A tyrosine on a loop of the target, a phage head-tail adapter protein from Bacillaceae, marks a site rich in aromatic rings and flanked by charged side chains. The binder is a 66-residue helical miniprotein. All structures here are predictions, and the binding outcomes are calculated from them rather than measured.

Target: MGQQIFYFDEVFASFQVPFEAIKKSEGYRDHSNGGQWVPGADLPPETLEGIIVPLSNDDMRFDTQGRYTEKDRKLYLQHPQRLKKNDHIYFEGQDYRVFDVKNHGVYADFSVYIIKGIDKGGGGSP

Starting binder: MSEEEKYEKRAKELEKEFFKLLLKILKDREEARQFLRRIQSIKDIEEKIEILIDGIDLLKLAQAKQ

Predicted starting complex, target first:
């Protein structure tokens, strides 16, 4: 029973949109230099597909810690596509940073990311 | 009502809605119950509420496609 999950293929096919992600390579420990940690480098942008929506009223009402603003979005991303906290996202001319990850793998084939809008001033897209 | 009791009540309301939506799509009561049980096993009440909100929103999209 734990092997079966619910697959959302038709929902994602109907509603997902392309966006760009900029990830980092893995850091490593450099044994030739006294074991110093070398942080990862920015990888080339890649195109992913996901469902990007505003946070719902229910999301905002349960945000007891004041984490969320109207600039922030929920990104539903079907596995095996994967992001990490602090990855960068470009969507519709706006920059976002992955703030939080909620894995729905206990019952389904997706994760939800809270992505925080980065303030650029000025322009929404029509 | 205490803050904990409010969260528990809210989680139960969301569980009922999640189950109803999932049942409409699966048309199999036992299968829908098994998916719900996996979410019910989440110990952190705030995490469970967030998971349920996300899931309900996505199931509403799935229902609208029908």
């Amino acid at each position: 029973m734990g092997q079966q999950i619910f697959y959302f293929d038709e929902v994602f096919a109907s509603f997902q949109v392309p966006f760009e992600a900029i990830k980092k390579s893995e850091g490593y420990r450099d044994h030739s230099n006294g074991g110093q940690w070398v942080p990862g480098a920015d990888l080339p942008p890649e195109t992913l597909e996901g469902i990007i929506v505003p946070l719902s009223n229910d999301d905002m009402r349960f945000d007891t810690q004041g984490r969320y603003t109207e600039k922030d979005r929920k990104l539903y991303l079907q596995h095996p596509q994967r992001l990490k906290k602090n990855d960068h996202i470009y969507f519709e001319g706006q920059d976002y940073r992955v703030f939080d990850v909620k894995n729905h793998g206990v019952y389904a084939d997706f994760s939800v990311y809270i992505i925080k809008g980065i303030d650029k001033g000025g322009g929404g897209s029509p | 009502m205490s803050e904990e009791e409010k969260y528990e009540k809210r989680a139960k309301e969301l569980e009922k809605e999640f189950f109803k939506l999932l049942l409409k799509i699966l048309k199999d009561r036992e299968e829908a119950r098994q998916f719900l049980r996996r979410i019910q096993s989440i110990k952190d009440i705030e995490e469970k509420i967030e998971i349920l909100i996300d899931g309900i929103d996505l199931l509403k999209l799935a229902q609208a496609k029908q």

That tyrosine, target Tyr107, meets binder helices 1 and 2, while helix 3 runs past target Lys74, Tyr76 and Phe8. Every change is to the binder, and each mutant is compared with the template, the best design so far.

## Mutant 1

What does Ile39→Gly + Ile51→Met do?

Result: The pair is predicted to be strongly deleterious. In helix 2, Ile39 packs on target Tyr107, which glycine hardly reaches, while Met51 keeps its predecessor's contact with target His104. Lost packing and glycine's tendency to loosen helices are plausible causes.

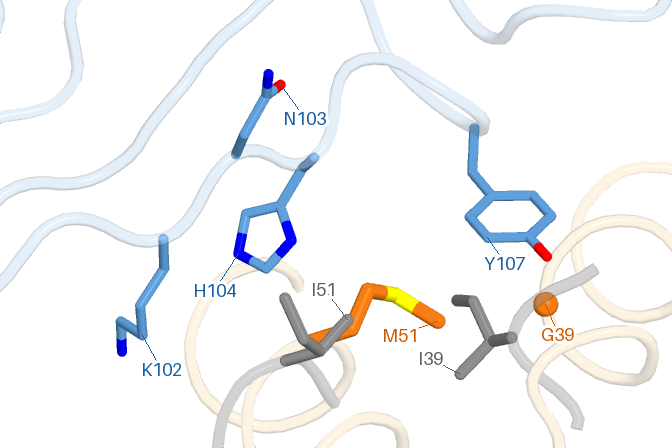
Ile51→Met and Ile39→Gly near target His104 and Tyr107, with old side chains gray, new ones orange and target residues blue. Dashes in these pictures mark polar contacts in a single prediction; a bond that most other predictions lack is treated as absent in the text.

## Mutant 2

How does Phe18→Leu + Leu58→Ile + Leu59→Ala fare?

Result: A deleterious effect is predicted. Ile58 still occupies the target pocket of Phe8, Val11, Phe12, Tyr76 and Phe110. The smaller Leu18 and Ala59 lose target Tyr107 and Phe8 respectively, probably thinning the hydrophobic cover.

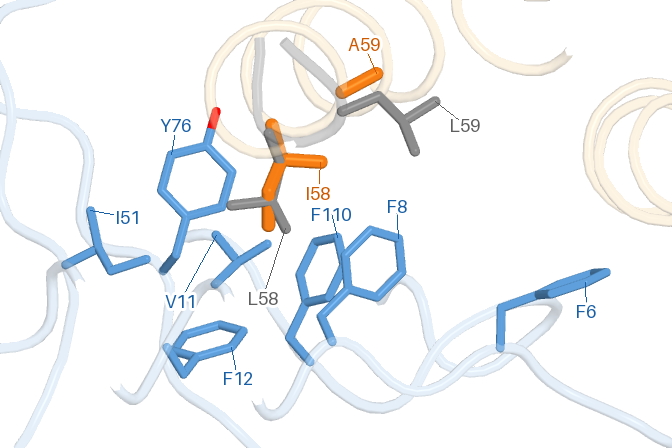
Leu58→Ile and Leu59→Ala near target Phe8, Phe12 and Tyr76.

## Mutant 3

What follows from Ile39→Trp + Leu58→Met?

Result: This is predicted to be strongly deleterious. Trp39 still meets target Tyr107, and Met58 adds target Ile51 to the pocket contacts, though binder Asp54 loses a backbone hydrogen bond to target Tyr76. Tryptophan may be too bulky, but the contacts leave the cause unclear.

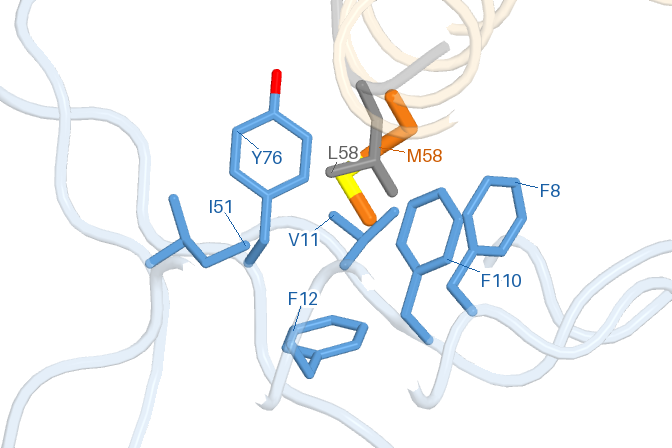
Leu58→Met among target Phe8, Ile51, Tyr76 and Phe110.

## Mutant 4

What is the effect of Tyr7→Phe + Glu50→Arg?

Result: The prediction is beneficial, and this becomes the template. Phe7 keeps helix 1 against target Phe62, without the hydroxyl. Glu50 lay near the like-charged target Asp100; Arg50 instead forms a salt bridge with target Asp59, though it approaches the positive target Lys74. Either change could be responsible.

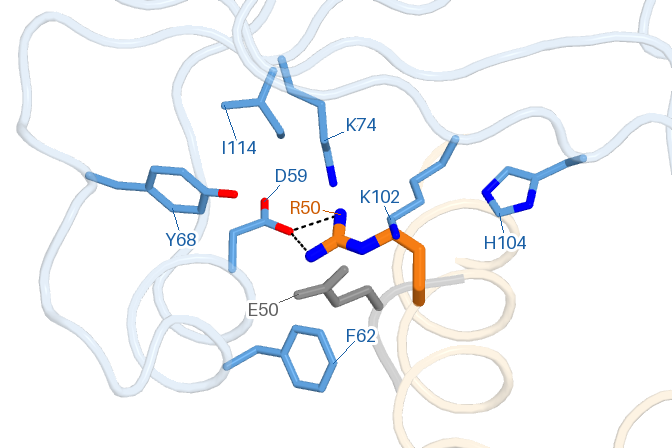
Glu50→Arg near target Asp59, Lys74 and Lys102.

## Mutant 5

How does Glu46→Phe + Ile51→Leu + Leu58→Tyr compare?

Result: It is predicted to be neutral, so the template stays. Phe46 gains target Phe62, Leu51 keeps target His104 and Tyr107, and Tyr58 hydrogen-bonds to the backbone of target Phe8. Losses elsewhere, including binder Ile39's contact with target Tyr107, may offset these gains.

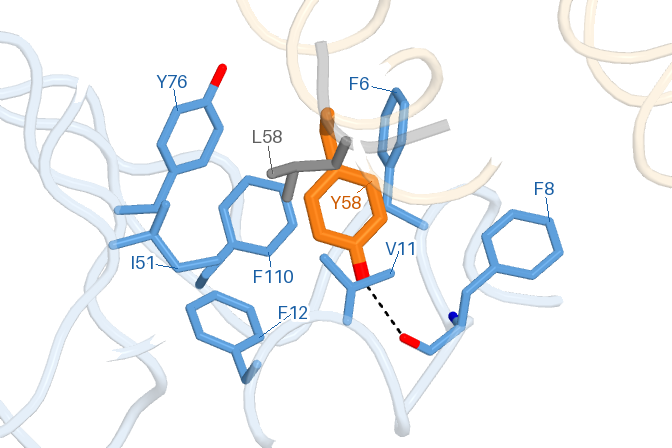
Leu58→Tyr among target Phe6, Phe8 and Phe12.

## Mutant 6

What happens with Arg10→Asn + Arg50→Pro + Ile53→Ala?

Result: The set is predicted to be strongly deleterious, and the binder shifts position. Arg10 and Arg50 give up salt bridges to target Asp58 and Asp59, and Ala53 no longer reaches target Asp58. Proline may also distort helix 3.

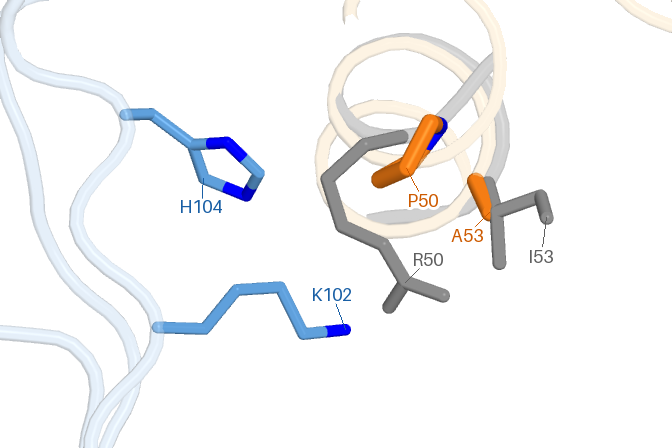
Arg50→Pro and Ile53→Ala near target Lys102 and His104, with the old binder overlaid on the new pose.

## Mutant 7

Where does Phe7→Asn + Gln34→Arg + Phe35→Arg lead?

Result: It is predicted to be strongly deleterious, with no reliable placement of the binder. In the template, Phe7 lies on target Phe62 and Phe35 on target Phe6 and Tyr107, whereas Gln34 has no stable partner. Replacing both rings with polar groups probably removes important packing.

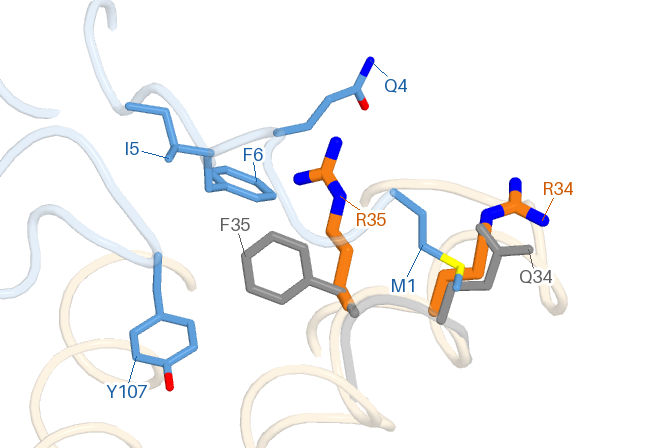
Phe35→Arg and Gln34→Arg near target Phe6 and Tyr107, overlaid on the earlier pose.

## Mutant 8

What does Ile45→Val + Arg50→Glu + Leu58→Met do?

Result: These changes are predicted to be beneficial and are carried forward. Position 45 stays off the interface, the restored Glu50 forms a salt bridge with target Lys102, and flexible Met58 reaches target Val11 and Ile51. Met58's presence here suggests that Trp39 was the problem in mutant 3.

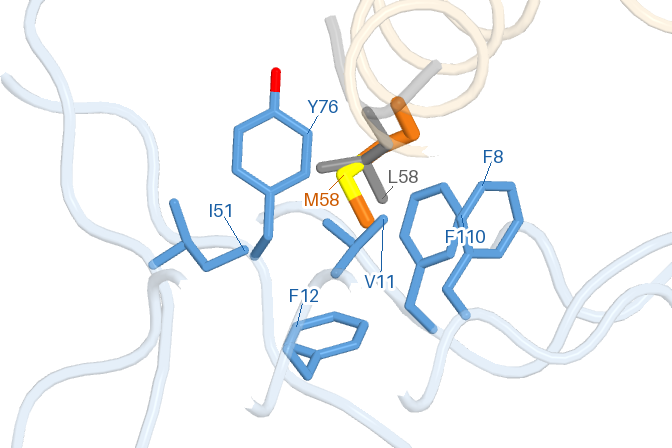
Leu58→Met among target Val11, Phe12, Ile51 and Phe110.

## Mutant 9

How does Phe35→Asp + Ile39→Phe + Lys65→Asn fare?

Result: A strongly deleterious effect is predicted. Asp35 loses target Gln4 and Ile5 and sets a charge against target Phe6, probably a poor match. Phe39 adds contact with that ring, and Asn65 keeps the hydrogen bond to target Ser14.

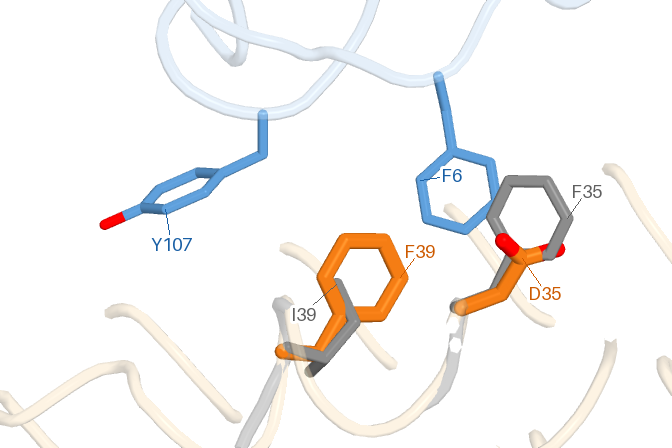
Phe35→Asp and Ile39→Phe near target Phe6 and Tyr107, with the old binder overlaid on the new pose.

## Mutant 10

What follows from Phe18→Asn + Asp54→Asn + Lys65→Gln?

Result: The trio is predicted to be strongly deleterious. Asn18 loses target Tyr107, and uncharged Asn54 trades a salt bridge with target Lys74 for a hydrogen bond. Gln65's new contacts with target Glu10 and Val11 apparently cannot compensate.

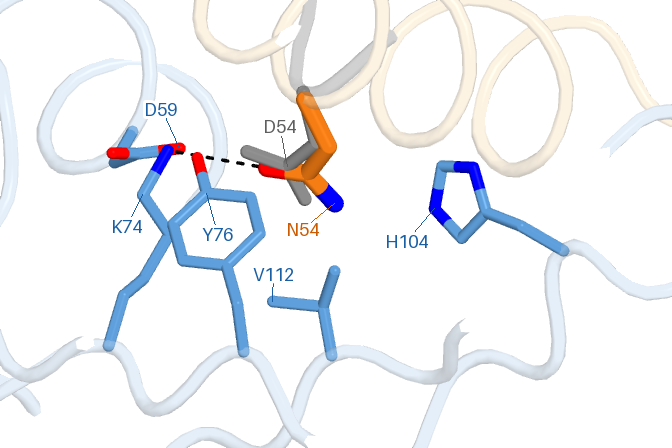
Asp54→Asn near target Lys74, Tyr76 and His104.

## Mutant 11

What is the effect of Arg38→Val + Glu50→Asp + Leu59→Ala?

Result: Shortening all three is predicted to be strongly deleterious. Val38 touches target Val106 but loses target Tyr107 and the hydrogen bond to target Gln4's backbone. Asp50 scarcely reaches target Lys102, and Ala59 loses target Phe6 and Phe8. Reach may matter at any of these positions.

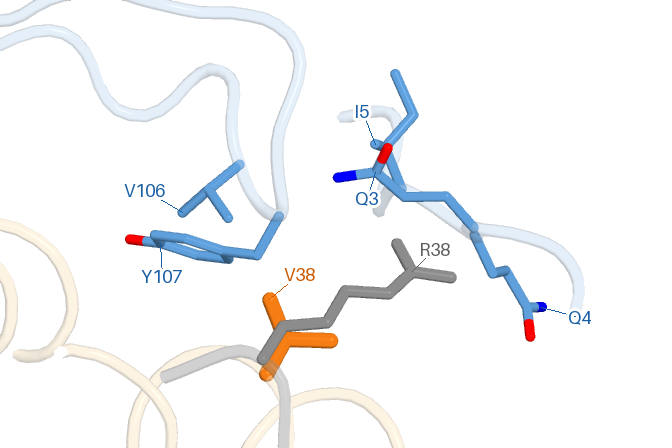
Arg38→Val near target Gln4, Val106 and Tyr107.

## Mutant 12

How does Arg38→Leu + Ile53→Asn compare?

Result: The prediction is neutral, and the template stands. Leu38 gives up the hydrogen bond to target Gln4 but still packs on target Tyr107, while Asn53 loses target Asp58 and Phe62. Those lost contacts appear dispensable here.

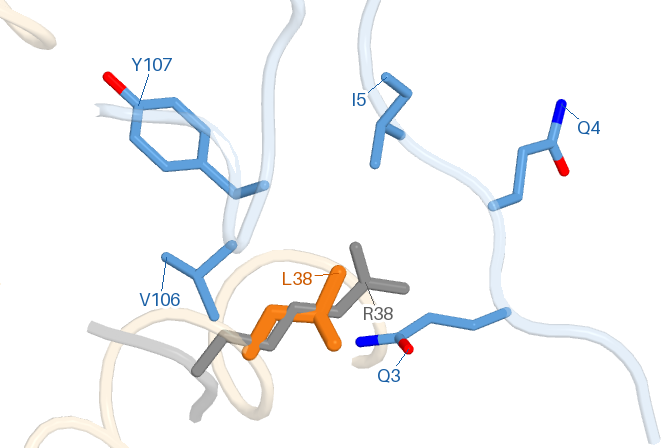
Arg38→Leu near target Gln4 and Tyr107.

## Mutant 13

What happens with Glu50→Asp + Asp57→Leu + Leu59→Phe?

Result: This is predicted to be strongly deleterious, and the binder finds no dependable pose. The changes shorten the partner of target Lys102, remove an acid near target Lys74 and add bulk beside target Phe6 and Phe8. Without new contacts to inspect, the cause stays open.

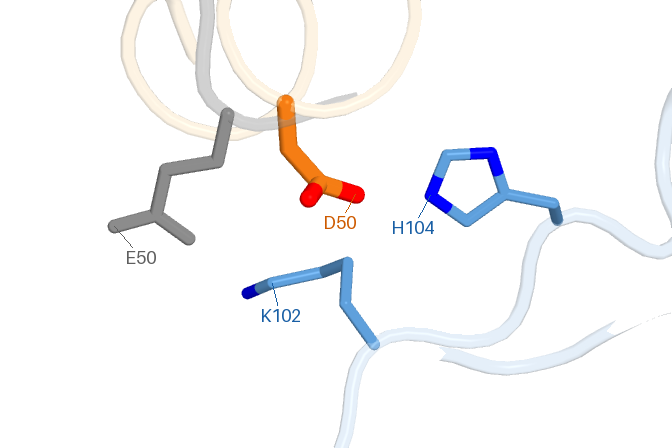
Glu50→Asp near target Lys102 and His104, overlaid on the earlier pose.

## Mutant 14

Where does Ile39→Phe + Ala62→His lead?

Result: Together they are predicted to be strongly deleterious. Phe39 adds target Val106, and position 62 moves from target Phe8 to target Tyr7 and Val11. Binder Arg38 loses target Tyr107 and Glu50 loses its salt bridge, suggesting that the larger rings disturb the fit.

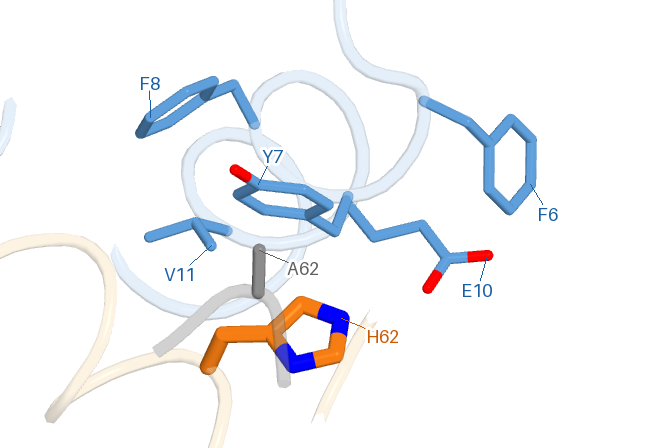
Ala62→His near target Tyr7, Phe8 and Val11.

## Mutant 15

What does Phe7→Met + Phe35→Tyr + Arg38→Ile do?

Result: A strongly deleterious outcome is predicted. Met7 keeps target Phe62, but Tyr35 loses target Gln4 and Ile5, and Ile38 cannot replace arginine's hydrogen bond. Since mutant 12 tolerates losing that bond, altered helix 2 packing is a likelier explanation.

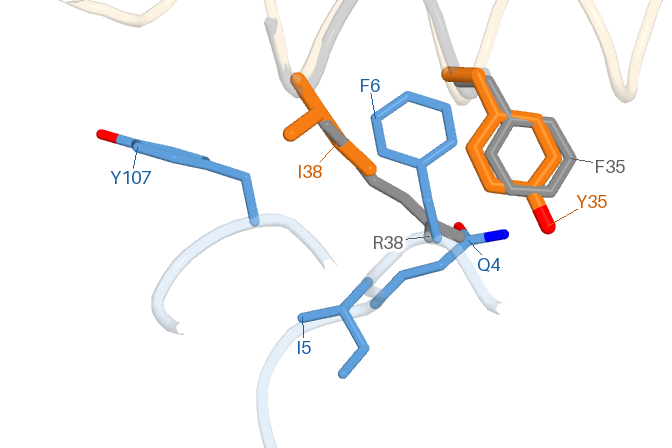
Arg38→Ile and Phe35→Tyr near target Gln4, Phe6 and Tyr107, with the old binder overlaid on the new pose.

## Mutant 16

How does Ile25→Met + Arg38→Asn + Gly55→Glu fare?

Result: The combination is predicted to be strongly deleterious. Met25 keeps target Phe6, and Asn38 retains the bond to target Gln4 but loses target Tyr107. Glu55 hydrogen-bonds to target His104, yet places a charge against target Phe110, which may be costly.

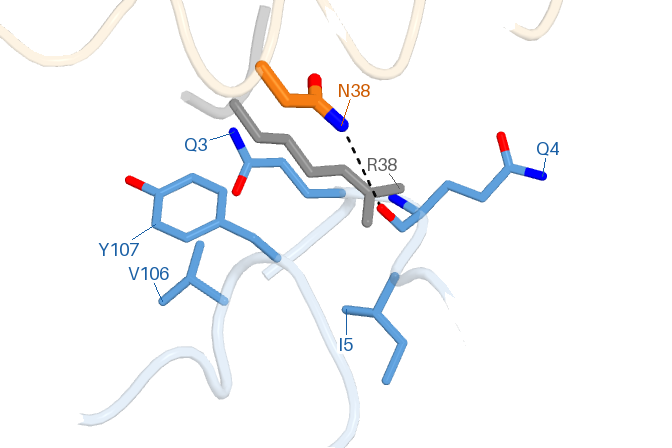
Arg38→Asn near target Gln3, Gln4 and Tyr107.

## Mutant 17

What follows from Phe7→Tyr + Leu26→Met + Leu61→Gln?

Result: It is predicted to be strongly deleterious, leaving the binder's placement uncertain. The starting design accommodates Tyr7, so suspicion falls on the other two. Leu26 packs on target Phe6, and Leu61 covers target Val11 and Phe15, a greasy patch that polar glutamine may suit poorly.

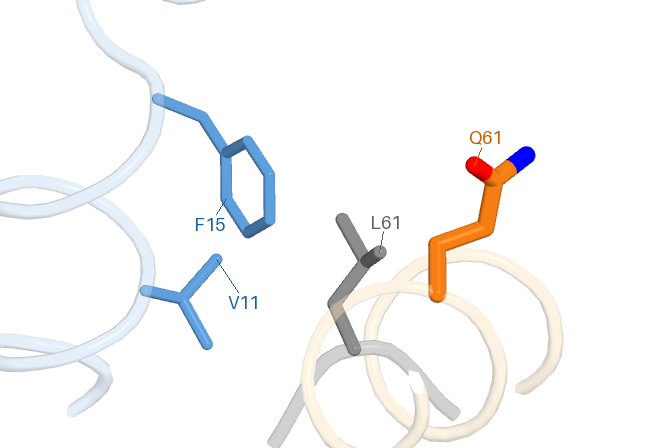
Leu61→Gln near target Val11 and Phe15, overlaid on the earlier pose.

## Mutant 18

What is the effect of Gln34→Arg + Asp57→Glu + Lys65→Ile?

Result: The set is predicted to be beneficial and becomes the template. Arg34 stays off the interface. Asp57 only grazed target Lys74 and Tyr76; the longer Glu57 makes a salt bridge with the first and a hydrogen bond with the second, despite the nearby target Asp59. Ile65 trades a hydrogen bond with target Ser14 for packing on target Glu10, Val11, Ser14 and Phe15. Both gains may contribute.

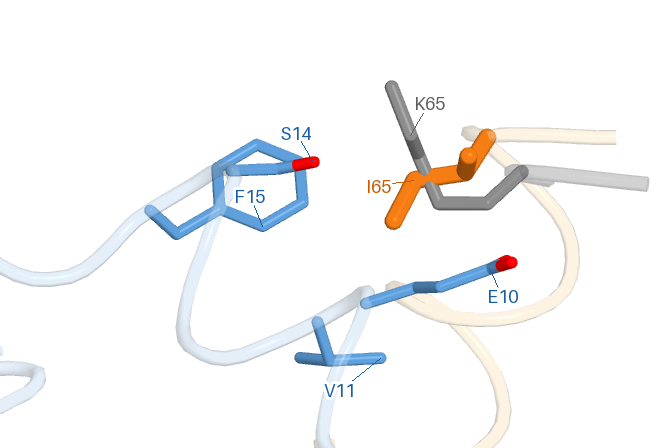
Lys65→Ile near target Glu10, Val11, Ser14 and Phe15.

## What the target wants

Mutant 18 is the best design overall, with a confidently modelled interface and a large predicted improvement over the start. It carries Tyr7→Phe + Gln34→Arg + Ile45→Val + Asp57→Glu + Leu58→Met + Lys65→Ile.

Final binder: MSEEEKFEKRAKELEKEFFKLLLKILKDREEARRFLRRIQSIKDVEEKIEILIDGIEMLKLAQAIQ

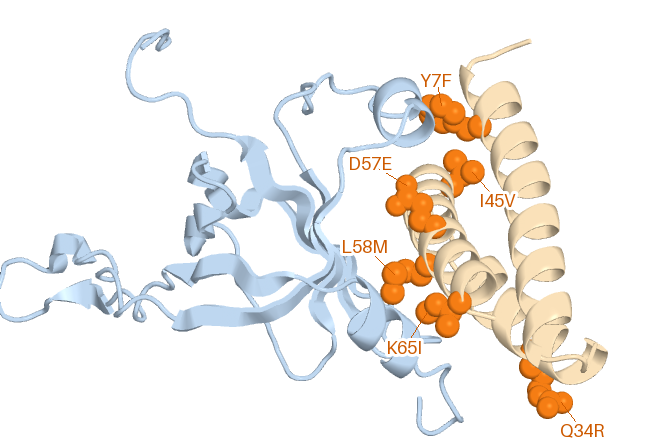
The final complex, with the target pale blue, the binder pale orange and side chains that differ from the start as orange spheres.

Because every mutant combines changes, preferences at single positions are inferences. The predictions favor hydrophobic cover for the target's aromatic loops: binder Phe18, Phe35 and Ile39 around target Tyr107, and Leu22, Ile25, Leu26 and Phe35 around target Phe6. Binder position 38 seems to need packing on target Tyr107, from arginine or leucine, while Phe7 suits target Phe62.

Along helix 3, they favor Met58 in the hydrophobic pocket, Leu59 on target Phe8, and Leu61 and Ile65 over target Val11 and Phe15. Binder Glu50, Asp54 and Glu57 supply acids for target Arg67, Lys102 and Lys74, and binder Arg10 pairs with target Asp58.

The predictions argue against charge at binder position 35, glycine or large rings at 39, smaller side chains at 18 and 59, aspartate or proline at 50, loss of the acid at 54, and added bulk at 55 or 62.